# Editing a nanobody against AclJ

The target is AclJ from Actinomycetes: MLLLEHAGRRTGRVRRAVLEVTDRPGPGRYVVVSGFGDRAQWFRNVTAEPRVRISVGTRRSAPATAHRVPRDRAAALFADYPRRHPRAWARLEPAVRAACGLGPGEPLAPHVPVVELVLDPR

The starting nanobody, numbered sequentially along its chain, is: QVQLQESGGGSVQAGGSLTLSCAASGYTDDIFLMGWFRQAPGKENEGVAAIFVGGGDTTYADSVKGRFTISRDNAKDTVYLRMNSLKPEDTAIYYCASFYDGFIGDGGYGYWGQGTQVTVSS

Backbone model:
Amino acid sequence: MLLLEHAGRRTGRVRRAVLEVTDRPGPGRYVVVSGFGDRAQWFRNVTAEPRVRISVGTRRSAPATAHRVPRDRAAALFADYPRRHPRAWARLEPAVRAACGLGPGEPLAPHVPVVELVLDPR
Amino acid sequence: QVQLQESGGGSVQAGGSLTLSCAASGYTDDIFLMGWFRQAPGKENEGVAAIFVGGGDTTYADSVKGRFTISRDNAKDTVYLRMNSLKPEDTAIYYCASFYDGFIGDGGYGYWGQGTQVTVSS
């Protein structure tokens, strides 16, 4: 679990999102998924202002930078979740499809952005 | 945490109308998506209607388009589902759900109400 603090696009106010860490490619690097698609406010806000703060593990409100994960890596990271968590996915999938504007059977992975959060040097 | 209080369920004859409501309380500032989901006996949970808090966009299952309307009172963090021209196949337990701006797979399935029964007799 990761708490993201990000600037609101309209107000400049700090907004918070709680995200599941889906991969850790190395020290201080955390991969998170925008499961509700590109309309998620946290995703739009970090796209506009990638300098953020994260709370994760022993780190609290630490400065970090957001980077978009390339599409092919993103698809691979997302595809494994339904297989590993089939019961959770059965309850979440209707909401994910509703949020992404997808009908039954349409592939989800192209519509689900993935972001890497990287802690800034101390 | 978010608490959801559903109301408005009941029994009606086919062709009748009901309005469901769902009041959100607790930490509601970052709610991004609210919606109505239903589960009929022996069937999977399906999305009925959803509303995006930030933009007000709405989505509907094809089976309810033109008959059901989702709306939100922003000042009260309350979502409504107006159901007209009800059919026996609309019989189900209807659940309100809310999701923060983010994505939590392993940590939970969003915040869900306890459900309210809607029964439509022919």

All structures and binding effects here are model predictions, so experiments might show something different.

## CDR2 and CDR3 side chains

What does D57->Y do in the binder's CDR2? Predicted binding is reduced. D57 forms a salt bridge with target R39, and the tyrosine variant cannot be placed reliably on the target. Losing the negative charge beside that arginine is a plausible cause.

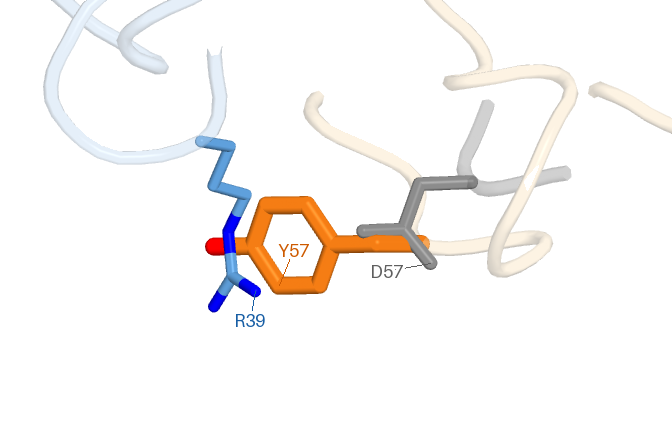
D57->Y is shown beside target R39, with the old side chain gray, the new one orange and the target residue blue. These views use one predicted model apiece and draw its polar contacts as dashes; the text counts only contacts that most of the models share.

How does F99->Y fare in CDR3? It ranks worse than the parent sequence, which is still the starting design. F99 rests against target F36 and A95, and the variant's pose is uncertain. Tyrosine adds only a hydroxyl, which may be unwelcome on this nonpolar patch.

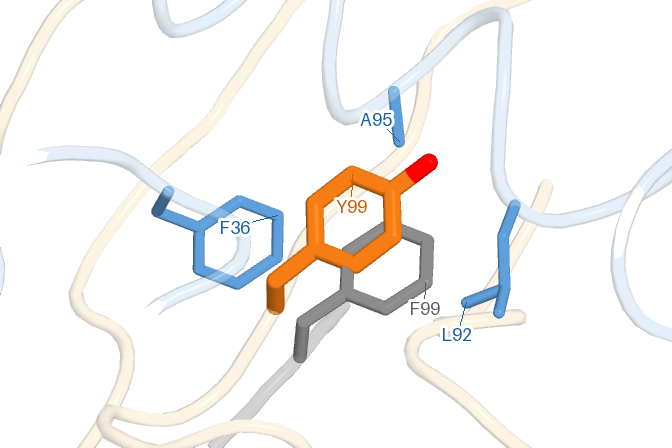
F99->Y is shown with target F36, L92 and A95.

What about the CDR3 pair F99->Y/Y109->H? This also ranks worse. In the parent sequence, F99 meets target F36 and A95, while Y109 lies against target A88, R91 and L92. The variant has no dependable pose. Since F99->Y is unfavorable alone, the histidine's share is unclear.

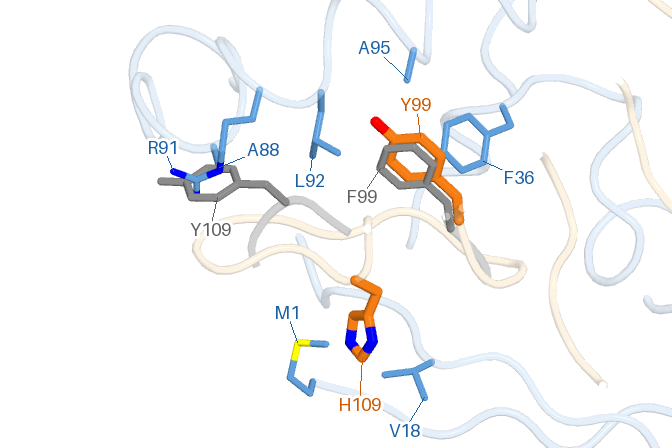
F99->Y/Y109->H is shown with target residues including F36, A88, R91, L92 and A95.

What follows from T59->Y in CDR2? The edit reduces predicted binding. T59 only grazes target A98, and with tyrosine the model finds no convincing arrangement. The ring may be too bulky, though so light a contact explains little.

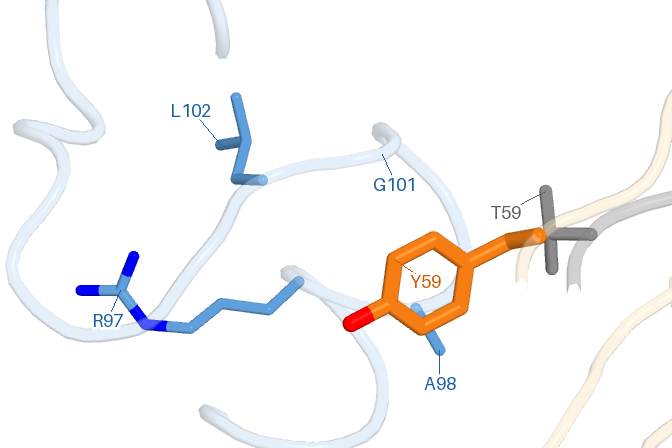
T59->Y is shown near target R97, A98, G101 and L102.

How does CDR3 respond to D101->I? Predicted binding is reduced, and the variant's placement is unclear. D101 sits against target Q41 and W42 and hydrogen bonds to their backbone. An isoleucine side chain cannot accept hydrogen bonds, which probably accounts for the loss.

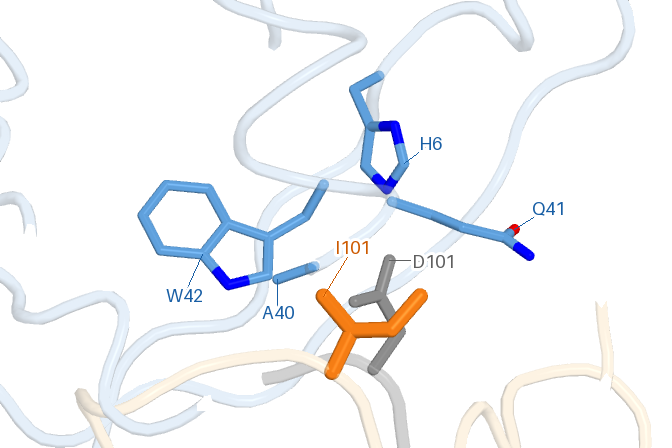
D101->I is laid onto the parent's pose beside target H6, A40, Q41 and W42.

Where does Y109->L, also in CDR3, rank? It ranks better and becomes the parent sequence. The tyrosine's contacts with target A88, R91 and L92 give way to a faint touch on target V18. Elsewhere, binder F103 gains a backbone-to-backbone hydrogen bond with target V18 and contact with target Y81, while binder F32 loses target Q41. The benefit may therefore come from how the rest of the loop settles around a smaller residue.

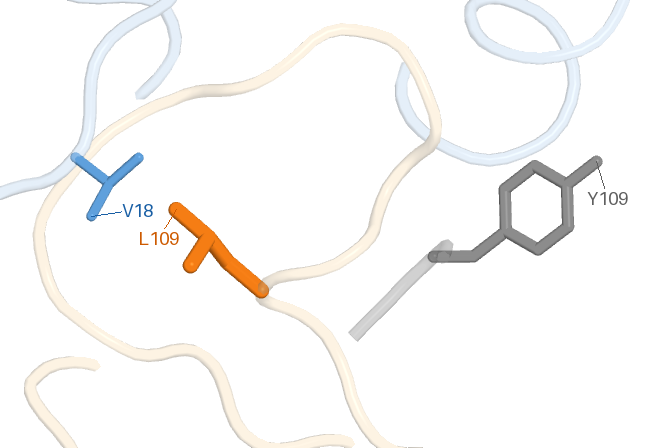
Y109->L is shown near target V18, with the old binder laid onto the new pose.

## Around target V18 and E20

What happens with I104->L in CDR3? Predicted binding is greatly reduced. I104 nestles against target M1, V18 and L19, whereas the leucine variant yields no trustworthy pose. The two side chains are equal in size and both nonpolar, so branching seems to matter in this parent sequence.

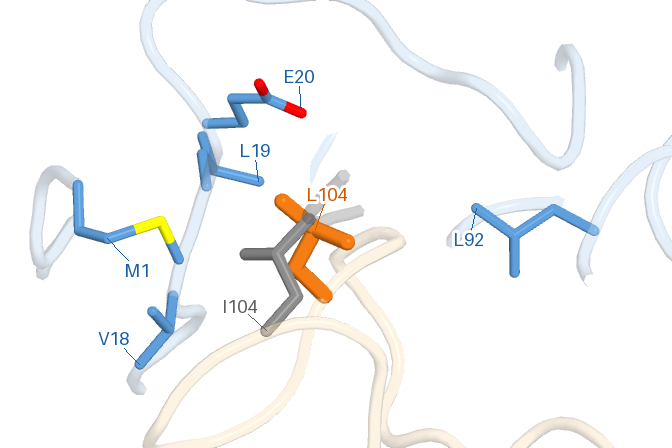
I104->L is shown with target M1, V18, L19, E20 and L92.

How do the CDR3 edits G105->S/L109->V behave together? They rank worse. G105 hydrogen bonds through its backbone to target E20 and Y81. Serine keeps the backbone bond to E20, adds a side-chain bond to it and lies against both residues. Valine loses leucine's light touch on target V18, and binder F32 regains target Q41. These contacts do not readily explain the decline, and neither edit can be blamed alone.

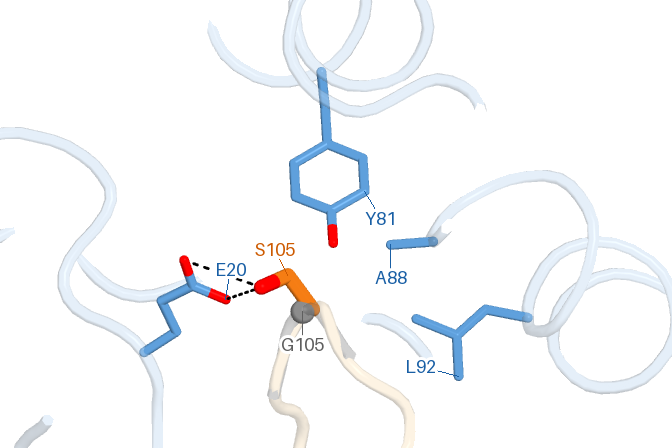
G105->S is shown with target E20, Y81, A88 and L92.

And F32->M/G105->T, spanning CDR1 and CDR3? Predicted binding is greatly improved, and both edits enter the parent sequence. M32 covers target F36 and A40 as phenylalanine does. T105 keeps the backbone bond to target E20, loses the one to Y81, adds a side-chain bond to E20 and fits against target E20, Y81 and H85. Binder D101 gains contact with target A17 but loses its bond to the Q41 backbone. Threonine's hydroxyl and methyl plausibly suit this partly polar site, but the credit belongs to the pair.

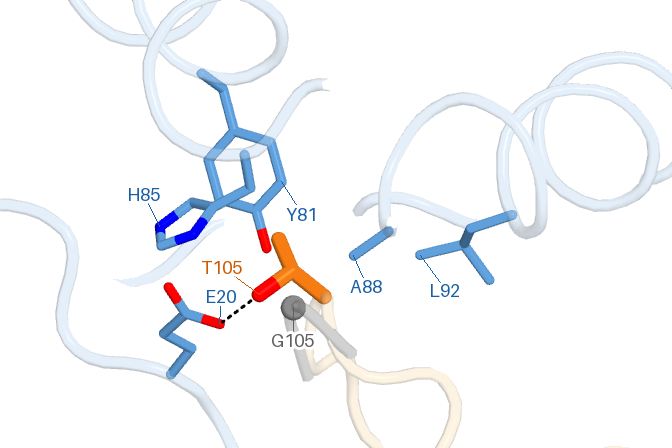
G105->T is shown with target E20, Y81, H85, A88 and L92.

What does a positive charge do here, through T105->K? Predicted binding is essentially unchanged, so threonine stays. Lysine keeps the backbone bond to target E20, replaces the hydroxyl's bond with a salt bridge, and touches target A88 in place of Y81. Meanwhile binder F103 loses target V33 and Y81, so gains and losses may cancel.

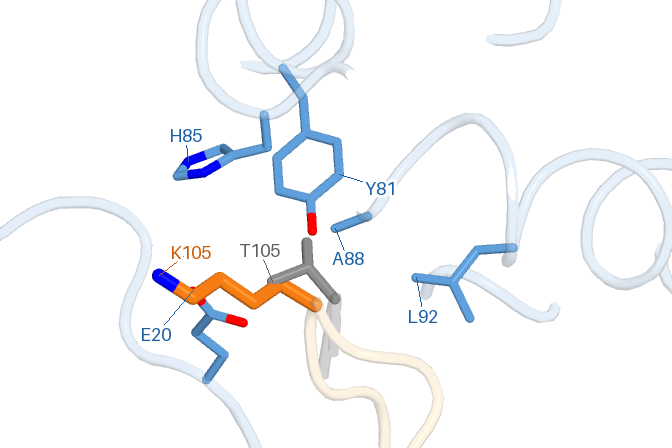
T105->K is shown with target E20, Y81, H85, A88 and L92.

How does I104->L fare in the current parent sequence? It ranks better and is carried forward. Isoleucine now contacts target M1, V18, L19 and E20, and leucine keeps all but L19, which does not explain the gain. The same edit is strongly unfavorable before F32->M/G105->T, so its effect depends on context, perhaps on the neighboring threonine.

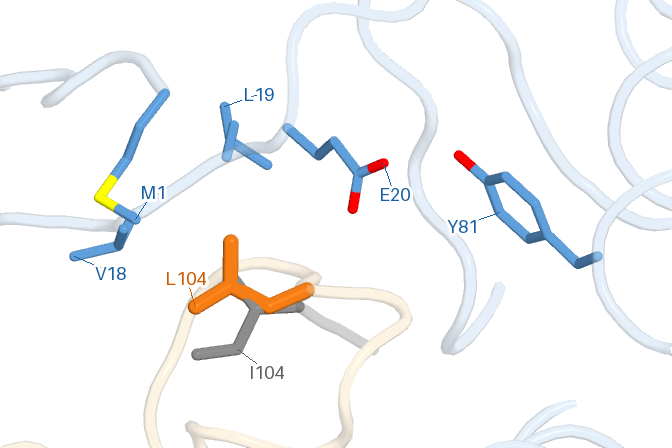
I104->L is shown with target M1, V18, L19, E20 and Y81.

## Around target F36 and the helix carrying A95 and A98

What comes of L33->H in CDR1? The variant ranks far worse and has no well-defined pose. L33 lies against target F36 and A99, and these nonpolar side chains probably offer nothing to satisfy histidine's polar ring.

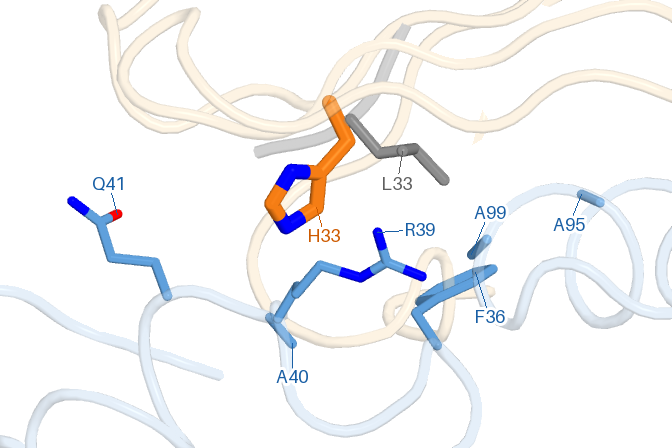
L33->H is laid onto the parent's pose near target residues including F36, A95 and A99.

What is the effect of F99->S in CDR3? Predicted binding is sharply reduced, and the model cannot settle on a complex. Serine removes the ring that meets target F36 and A95. Together with the tyrosine result, this suggests a preference for a large side chain with no polar tip.

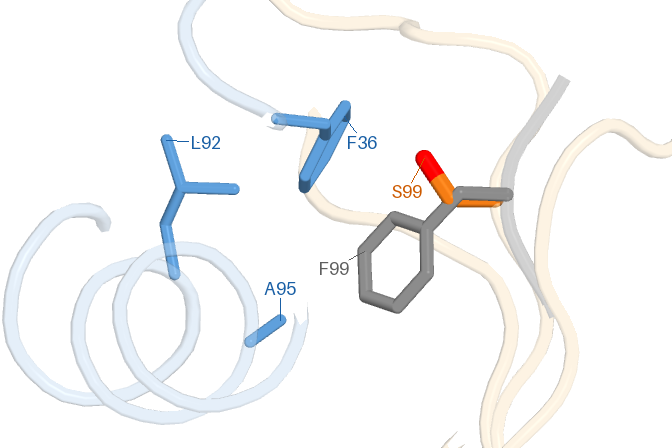
F99->S is laid onto the parent's pose beside target F36, L92 and A95.

How does T59->A turn out in CDR2? It ranks far worse, with an uncertain pose. In this parent sequence, T59 hydrogen bonds to the backbone of target A98 and touches target G101. Alanine lacks the hydroxyl for that bond, a likely reason for the drop.

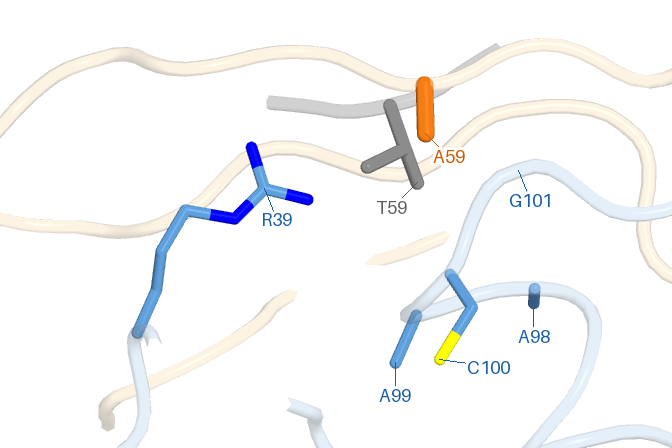
T59->A is shown with target R39, A98, A99, C100 and G101.

## Along CDR3 and CDR2

What does L109->M change in CDR3? It reduces predicted binding. Leucine brushes target V18, while methionine makes no lasting contact, and binder D101 loses its backbone pairing with V18. Position 109 again appears to act through the rest of the loop.

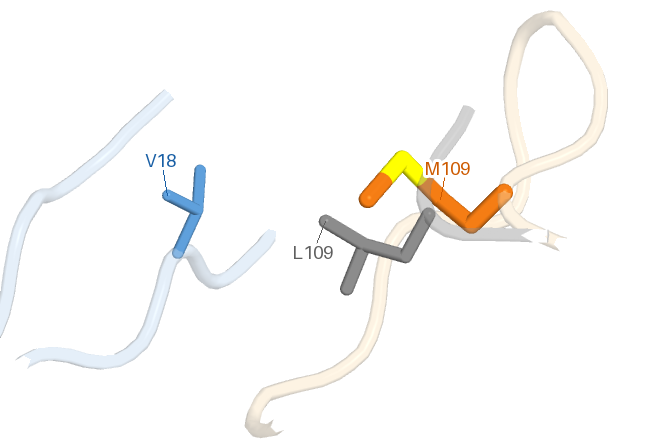
L109->M is shown near target V18.

How does T58->G/D101->E, in CDR2 and CDR3, compare? It ranks far worse and cannot be positioned with confidence. T58 only skims target R39. D101, however, hydrogen bonds to target H6 and the W42 backbone, pairs backbones with target V18, and contacts target A17, Q41 and W42. Glutamate may be too long for this network, or glycine may loosen CDR2; the variant does not separate the two.

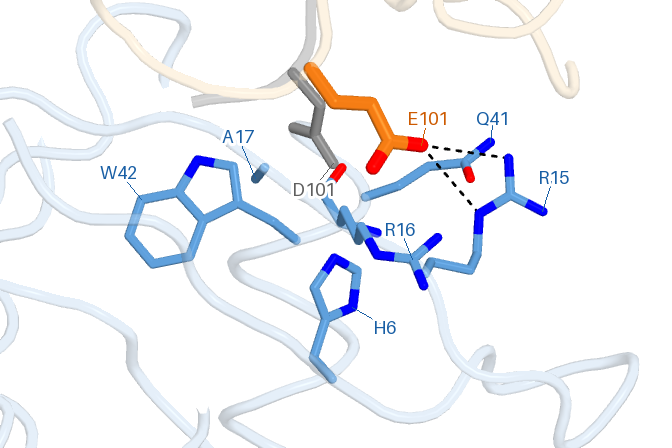
D101->E is shown with target H6, R15, R16, A17, Q41 and W42.

And D101->N on its own? Predicted binding is greatly reduced. Of aspartate's contacts, asparagine retains only target A17. Binder F103 loses its backbone bond to target V18, binder L104 loses contact with V18, and binder M32 loses target Q41. Since the shapes are so similar, the site probably depends on the carboxylate's charge and its two accepting oxygens.

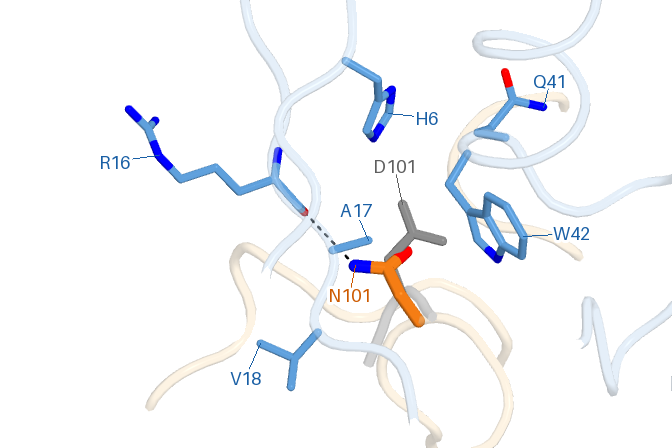
D101->N is shown with target H6, R16, A17, V18, Q41 and W42.

What does T59->E bring to CDR2? The variant ranks far worse. Glutamate forms a salt bridge with target R39 and still touches target G101, but gives up the bond to the A98 backbone. Binder M32, F52 and D101 lose their links to target Q41, A40 and H6, respectively, while binder L109 gains target R91. The new charge pair apparently cannot repay these losses.

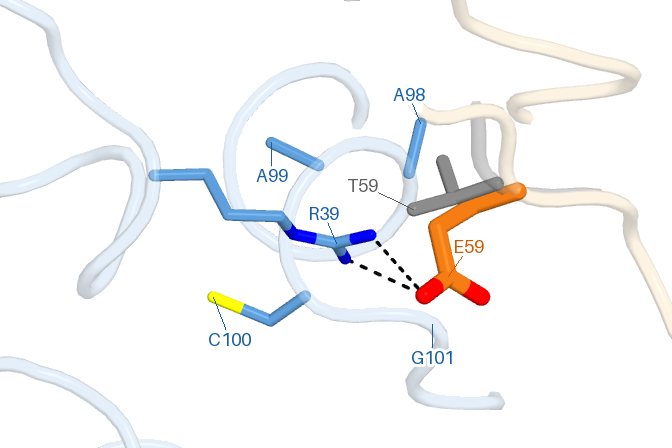
T59->E is shown with target R39, A98, A99, C100 and G101.

## The whole interface

The best design carries F32->M/I104->L/G105->T/Y109->L, ranks far better than the start and has a confidently predicted interface: QVQLQESGGGSVQAGGSLTLSCAASGYTDDIMLMGWFRQAPGKENEGVAAIFVGGGDTTYADSVKGRFTISRDNAKDTVYLRMNSLKPEDTAIYYCASFYDGFLTDGGLGYWGQGTQVTVSS

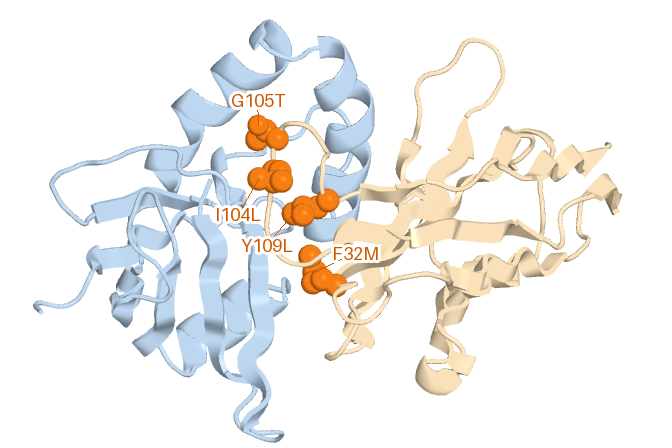
The final complex shows the target in pale blue and the binder in pale orange, with side chains that differ from the start as orange spheres.

What does AclJ want from a binder? The predictions favor a CDR3 that pairs its backbone with target V18 and E20. Within it, they favor aspartate at 101 to bond with target H6 and the W42 backbone, and threonine at 105 to engage target E20, with lysine about as good. Binder F103, never edited, lies among target V33, G35, F36, L92 and V96.

Around target F36, they favor nonpolar binder side chains: L33, F99 and M32, the last tested only alongside T105. In CDR2, they favor threonine's small hydroxyl at 59, by the target A98 backbone, and aspartate over tyrosine at 57, which in the final design forms a salt bridge with target R44. Leucine is preferred at binder 109 despite little direct contact, and at 104 only once M32 and T105 are present.

The predictions argue against polar groups at binder 33 or 99, against replacing T59 or D101, and against assuming that an added salt bridge or hydrogen bond makes a better design.